# Side-chain changes in a minibinder against Elongin-A

The target was Elongin-A from Poaceae: MEPERKPLSLLELCFRSAVDNLRYMNSVDNLEMGLLKRILPHCTLEQLTHIESCTEMDLTGVTDVLWKRFFQREFGEADMNVAIKRMKESGVRYKWKKLFEEKTEKQKQVEQRMSAGLRNKYEAANAGTQYAGINLVCMKLF

The starting minibinder was: QSQAFLDMLRLLTRSEELKAERDRAERIAGGDDEAEFRLVHGYLVRSGHTRYARFYRREFEKAMA

Here is the predicted structure of the unmutated complex.
């Protein structure tokens, strides 16, 4: 029972220490999923990504809901609801981590195309000027 | 190298002896946190889990402060 947790018990002190040390955590292999459900929700996006990359066992049973939460935070509820609707209609279940990664990559590609387009406009408008050629070698010499 | 708490969590999950000792200590202590600590810490020392016993004492004392 949650209200009767014993904050000074060995188990609870271990949970506290684990949460306090998430930034140093690598593999969580061989930990019971029930324990991980108490620890992993405290991860940042970067910490969760790192832990999953170091861990051989499948953490999806614990982490998929966390990736859904990160997706909503980063991309908004409307985009999350579109993804949910499409999974329901198609009958295909995708992991939220995969959806997060794909949408992140698509957004990065859009931003890169917009940045390149703006640079080309500046270069075309300033045909005698080497704006993109600001001398970075000079900065290194200093 | 600061993975002692993970190894402790693994032991807590997998050691039936430690689970039994924690349950026994809880029953005997009857809500007395220090009594429960002494019983479980003593088990860890007797069992040769000196590193875990040291970790447990440090965290217990920190939480009491």
């Amino acid at each position: 029972m949650e209200p009767e947790r014993k904050p000074l018990s060995l188990l609870e002190l271990c949970f506290r220490s684990a949460v306090d040390n998430l930034r140093y955590m690598n593999s969580v292999d061989n930990l019971e999923m029930g324990l991980l459900k108490r620890i992993l929700p405290h991860c940042t996006l970067e910490q969760l990504t790192h832990i999953e990359s170091c861990t051989e066992m499948d953490l999806t049973g614990v982490t998929d809901v966390l990736w859904k939460r990160f997706f909503q935070r980063e991309f908004g509820e409307a985009d999350m609801n579109v993804a949910i609707k499409r999974m329901k209609e198609s009958g295909v279940r995708y992991k939220w981590k995969k959806l997060f990664e794909e949408k992140t990559e698509k957004q990065k590609q859009v931003e890169q195309r917009m940045s390149a387009g703006l640079r080309n406009k500046y270069e075309a408008a300033n045909a005698g000027t080497q704006y993109a050629g600001i001398n970075l070698v000079c900065m290194k010499l200093f | 190298q600061s993975q002692a708490f993970l190894d402790m969590l693994r032991l807590l999950t997998r050691s039936e002896e430690l689970k039994a000792e924690r349950d026994r200590a809880e029953r005997i202590a009857g809500g007395d946190d220090e009594a429960e600590f002494r019983l479980v810490h003593g088990y860890l020392v007797r069992s040769g889990h000196t590193r875990y016993a040291r970790f447990y004492r440090r965290e217990f004392e920190k939480a009491m402060a």

All structures here are computed, and every verdict on binding is a prediction from a modelled interface, not a measurement.

1. The first candidate changed the starting design, the initial incumbent, by E26->D, E59->R and A63->S. Binder E26 had formed a salt bridge with target K6, while in helix 4, E59 lay against target L13 and A63 grazed target L8, L13 and R16. Predicted binding was far weaker, and no reliable pose emerged. The shorter aspartate may have fallen short of the lysine, or the new arginine may have repelled target R16.

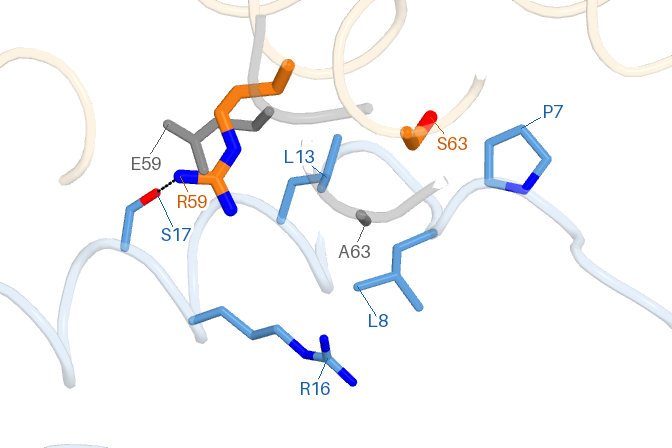
E59->R and A63->S near target L8, L13 and R16, with old side chains gray, new ones orange and target residues blue. These views use one predicted model apiece and draw its polar contacts as dashes; some don't hold up in repeat predictions, and the text doesn't count them.

2. R22->K altered a helix 2 residue that brushed target L11, and F55->N replaced a helix 4 ring resting on target C14 and S17. The candidate ranked worse. Neither new residue held a contact, and the binder's E26 salt bridge disappeared. A small polar amide was probably a poor substitute for the ring's broad surface.

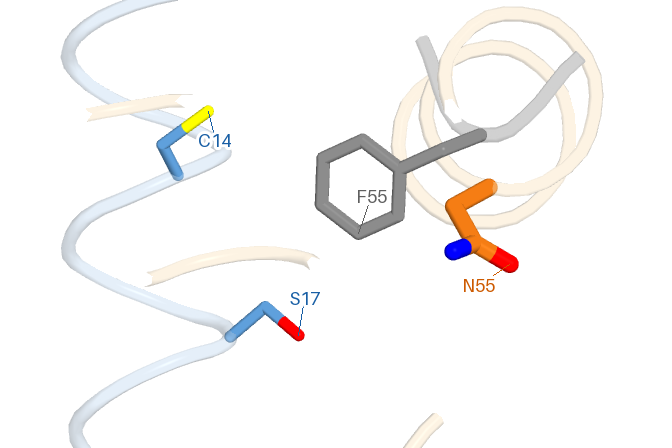
F55->N beside target C14 and S17.

3. L9->Q changed a helix 1 leucine touching target C14 and L35, while E26->Y removed a charged partner of target K6. This was a poorer predicted binder. Glutamine kept both contacts and tyrosine lay against target P3 and K6, but new salt bridges elsewhere did not compensate. Placing an amide among nonpolar groups may have cost hydration without supplying hydrogen bonds in return.

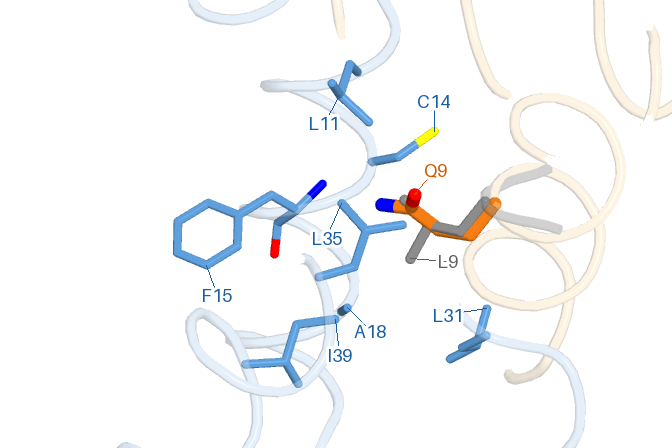
L9->Q among target C14, F15, L31 and L35.

4. L12->H and F55->L changed two neighbors of target C14; binder L12, in helix 1, had also touched target L10 and L11. The pair was predicted to destabilize the complex. Histidine retained only target L11, and the new leucine had no lasting contact. Both presumably covered this hydrophobic patch less fully.

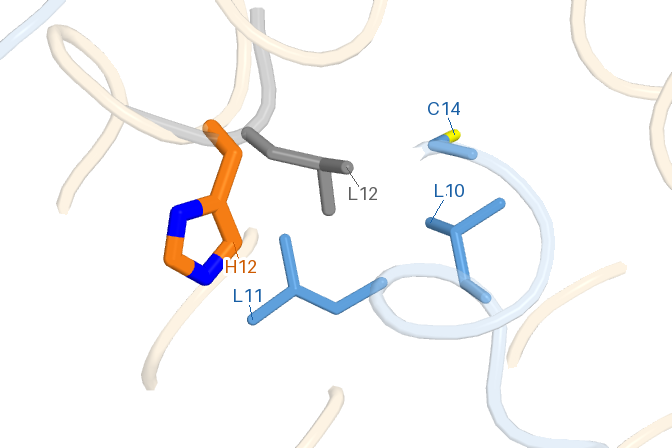
L12->H beside target L10, L11 and C14.

5. Y56->I and A63->W both lay in helix 4, where the tyrosine had covered target L10 and L13 and the alanine had skimmed target L8, L13 and R16. The candidate ranked far worse and could not be placed with confidence. Lost aromatic surface or crowding by tryptophan could each have been responsible.

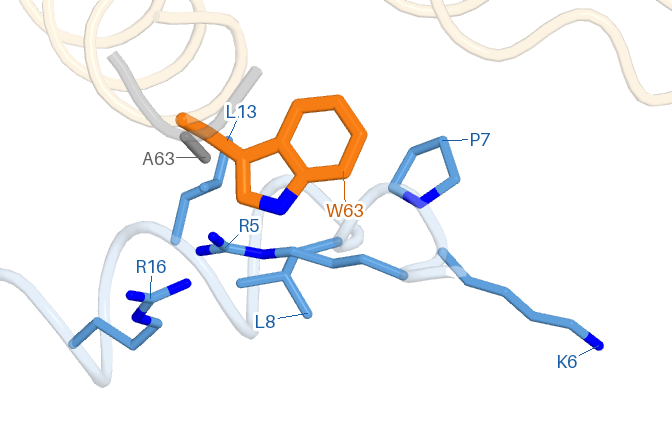
A63->W near target L8, L13 and R16.

6. F5->L, L9->E and E26->D came together. In helix 1, F5 had spanned target S17, A18, N21 and M25, and L9 had met target C14 and L35; binder E26 had paired with target K6. Predicted binding fell sharply, leaving the pose uncertain. Burying a carboxylate in a nonpolar site is costly, making the glutamate a plausible cause, though the smaller residues at 5 and 26 may have contributed.

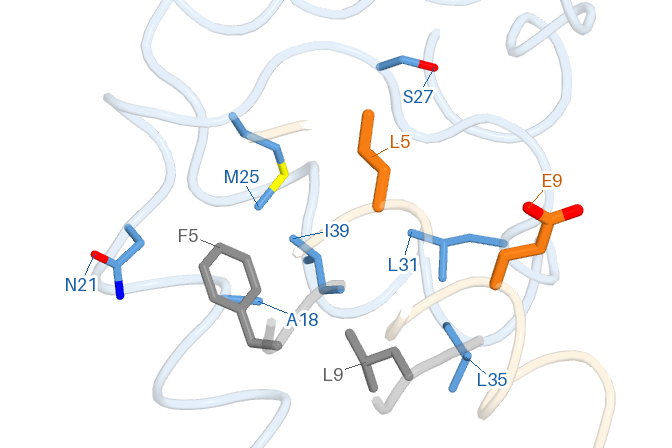
F5->L and L9->E, overlaid on the incumbent's pose, near target A18, N21, M25 and L35.

7. M8->Q and L12->F changed helix 1 residues that shared target L10 and C14, with binder L12 also reaching target L11. The result was a much poorer predicted binder. Neither replacement kept a steady contact. Glutamine was perhaps too polar and phenylalanine too bulky, since hydrophobicity helps only when the shape fits.

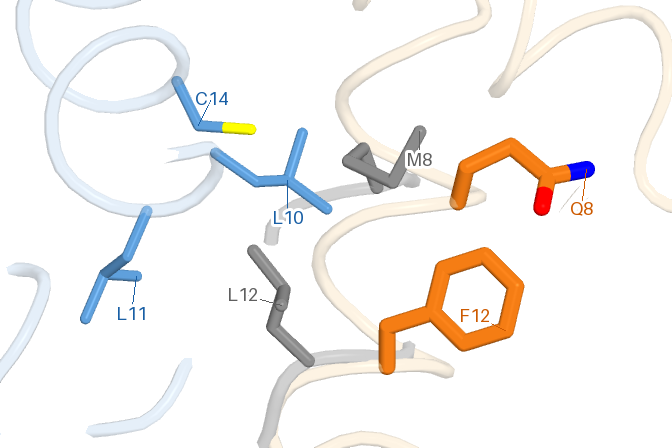
M8->Q and L12->F beside target L10, L11 and C14.

8. L6->G and L9->H replaced helix 1 leucines, the first touching target M25 and the second target C14 and L35. E36->R reversed a helix 3 charge paired with target K6. The candidate ranked worse. The binder shifted: histidine met target F15 and L35, the salt bridge was lost, and binder R10 moved its backbone hydrogen bond from target D29 to N30. Glycine may also have loosened the helix.

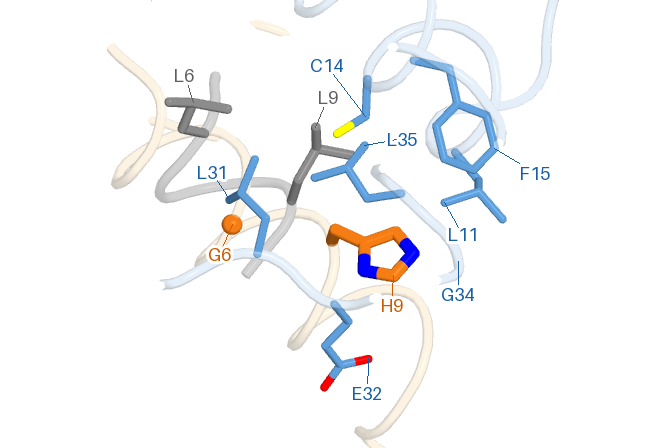
L6->G and L9->H near target F15, L31 and L35.

9. S2->T altered a loop residue grazing target Y24, L9->I reshaped the contact with target C14 and L35, and F60->D replaced a helix 4 ring lying on target L8 and L13. Together they were predicted to destabilize the complex greatly. No dependable pose was found. Putting a charge against two leucines seemed the likeliest cause, although it was not tested alone.

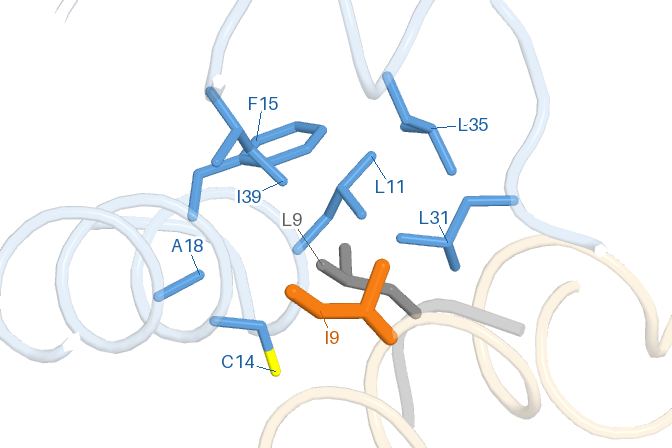
L9->I among target C14, F15, L31 and L35.

10. E16->P changed a helix 2 residue with no steady target contact. It came with E36->Y and F55->L, at positions that had engaged target K6 and target C14 and S17, respectively. Predicted binding was weaker. Tyrosine found target S9, but both salt bridges to target K6 vanished, and leucine again failed to replace the ring's contacts. Proline may additionally have disturbed the backbone.

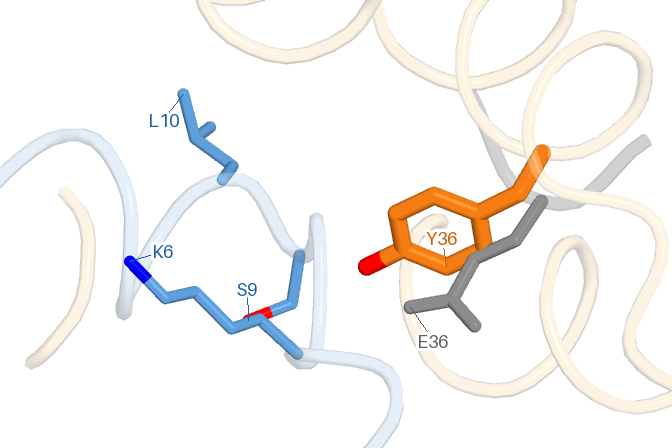
E36->Y near target K6, S9 and L10.

11. L6->Y, R22->K and E36->A changed residues that had, in turn, touched target M25, brushed target L11 and paired with target K6. This candidate ranked far below the incumbent. Tyrosine met target L31 and hydrogen-bonded to the backbone of target S27. However, binder R10 lost its bond to target D29 and both salt bridges to target K6 went, losses that may have outweighed the gain.

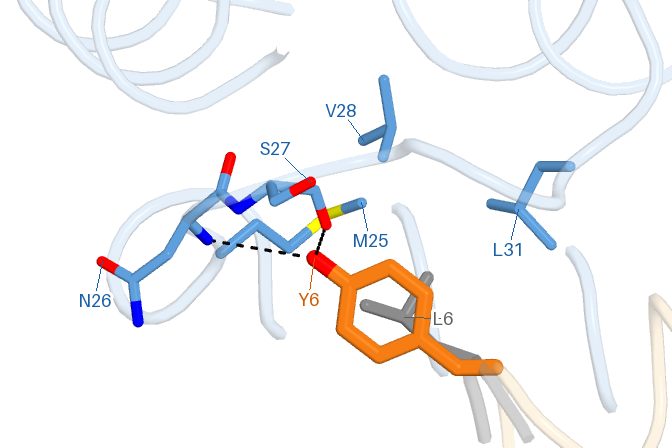
L6->Y near target M25, S27 and L31.

12. Q3->H, R10->Q and E59->V followed. Binder Q3 had grazed target Y24 and E59 had touched target L13, while R10, in helix 1, hydrogen-bonded to the backbone of target D29 and lay along target N30 and L31. The candidate was a poorer predicted binder. Histidine and valine preserved their positions' contacts, but glutamine kept only target L31, suggesting that arginine's reach mattered at this loop.

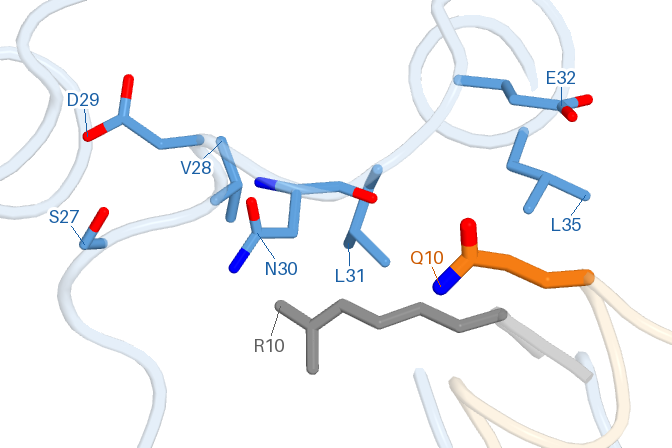
R10->Q beside target D29, N30 and L31.

13. M8->H replaced the methionine on target L10 and C14, and A63->L enlarged a residue just within reach of target L8, L13 and R16. Predicted binding was much weaker, with no trustworthy placement. Histidine may have suited the nonpolar patch poorly. Position 63 may also have been short of room, though none of its replacements was tested alone.

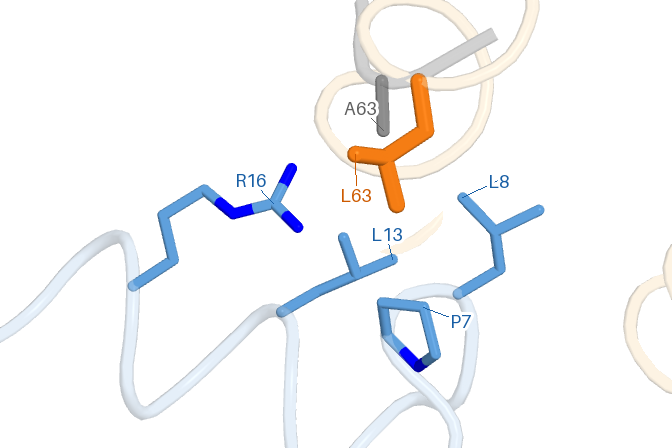
A63->L, overlaid on the incumbent's pose, near target L8, L13 and R16.

14. L12->Q, R14->L and E26->D changed the residue covering target L10, L11 and C14, one skimming target N30, and a partner of target K6. The combination ranked far worse, and its pose was unresolved. A polar group on the hydrophobic patch was one likely liability; the shortened acid was another.

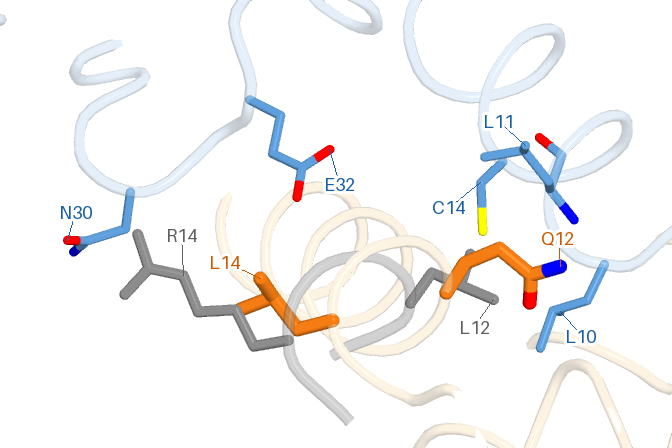
L12->Q and R14->L near target L10, L11, C14 and N30.

15. Q3->W changed a light contact with target Y24. M8->D and F60->E replaced residues lying on target L10 and C14 and on target L8 and L13, respectively. Strong destabilization was predicted, and the binder found no convincing position. Two carboxylates facing nonpolar surface would probably have been expensive to strip of water.

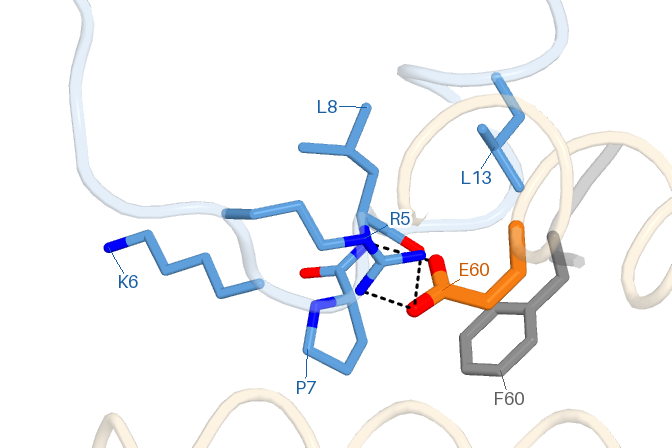
F60->E near target L8 and L13.

16. Q3->N shortened the residue grazing target Y24, and L12->I moved the branch point of the one on target L10, L11 and C14. The candidate was a better predicted binder and became the incumbent. Asparagine brushed target Y24 and M25, isoleucine kept target L10 and L11 but not C14, and binder L9 gained target F15. Isoleucine preserved aliphatic character, but the contacts did not clearly explain the improvement.

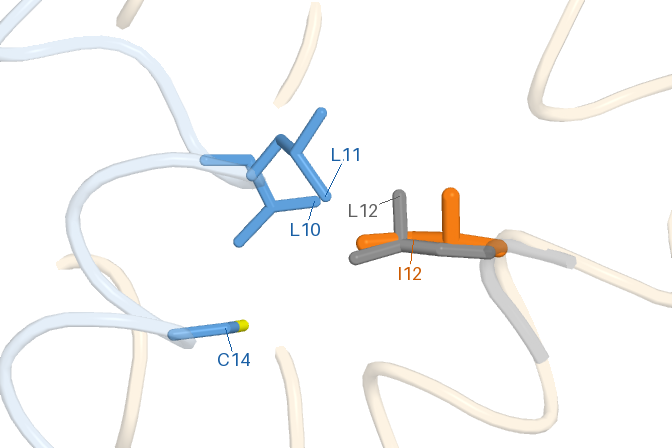
L12->I beside target L10, L11 and C14.

17. T13->S, R22->M and Y52->N were made in that incumbent. Binder T13, in helix 1, had touched target E32, R22 had brushed target L11, and Y52 had no steady target contact. Predicted binding was stronger, and all three changes were carried forward. Serine touched target L31 and E32 and hydrogen-bonded to the latter's backbone, methionine settled against target L10 and L11, and asparagine made no lasting contact. Binder L6 and L9 also gained target L31. The added nonpolar cover and hydrogen bond plausibly outweighed the approach of binder E16 to the like-charged target E32.

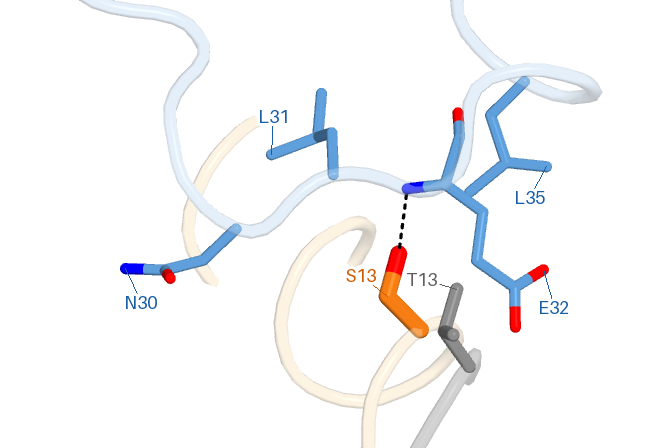
T13->S near target N30, L31 and E32.

18. S13->T restored threonine at the position bonded to target E32, and F55->L replaced the ring on target C14 and S17. The candidate ranked worse than the incumbent. Threonine kept serine's contacts, including the hydrogen bond, whereas leucine held none, and binder F5 left target A18, N21 and M25 for C14. This pointed to the missing ring as the likelier cause.

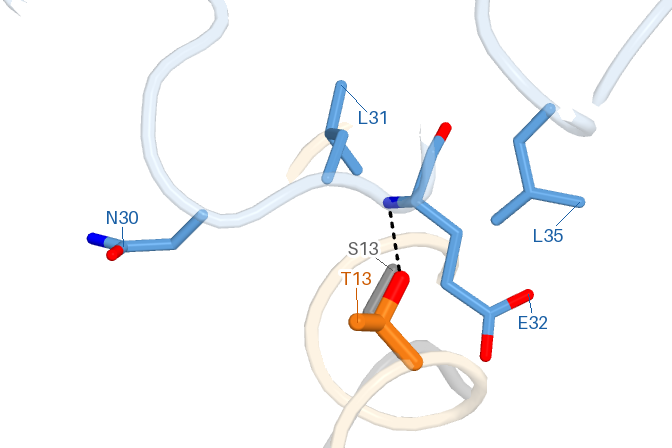
S13->T near target N30, L31 and E32.

Candidate 17 was the best overall, carrying Q3->N, L12->I, T13->S, R22->M and Y52->N. It ranked far better than the starting design and had a confidently predicted interface.

Its sequence was: QSNAFLDMLRLISRSEELKAEMDRAERIAGGDDEAEFRLVHGYLVRSGHTRNARFYRREFEKAMA

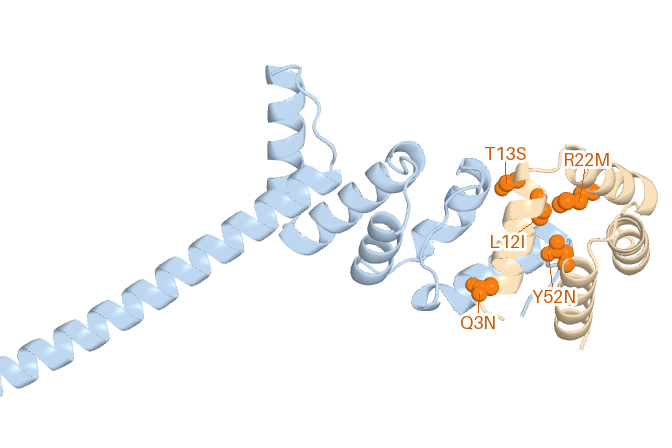
The final complex, with the target pale blue, the binder pale orange and side chains that differ from the start as orange spheres.

The predictions favored close-fitting nonpolar cover of the target's helical surface. Binder M8, I12 and M22 supplied aliphatic groups around target L10, L11 and C14, while L6 and L9 met target L31, with L9 also reaching L35. Rings flanked them: binder F5 on target S17, A18, N21 and M25, F55 on target C14 and S17, Y56 on target L10 and L13, and F60 on target L8 and L13.

At the target's loop, the predictions favored a long hydrogen-bond donor, binder R10, for the backbone of target S27 and D29, and a small hydroxyl residue at binder position 13 for the backbone of target E32. Binder K19 paired with that glutamate's charge. The starting salt bridges to target K6 were absent from the final interface, so they appeared dispensable.

The predictions argued against polar or charged residues at binder positions 8, 9, 12 and 60, a ring at 12, smaller replacements for the aromatic residues, and possibly added bulk at 63. Because every candidate combined changes, these preferences remained inferences.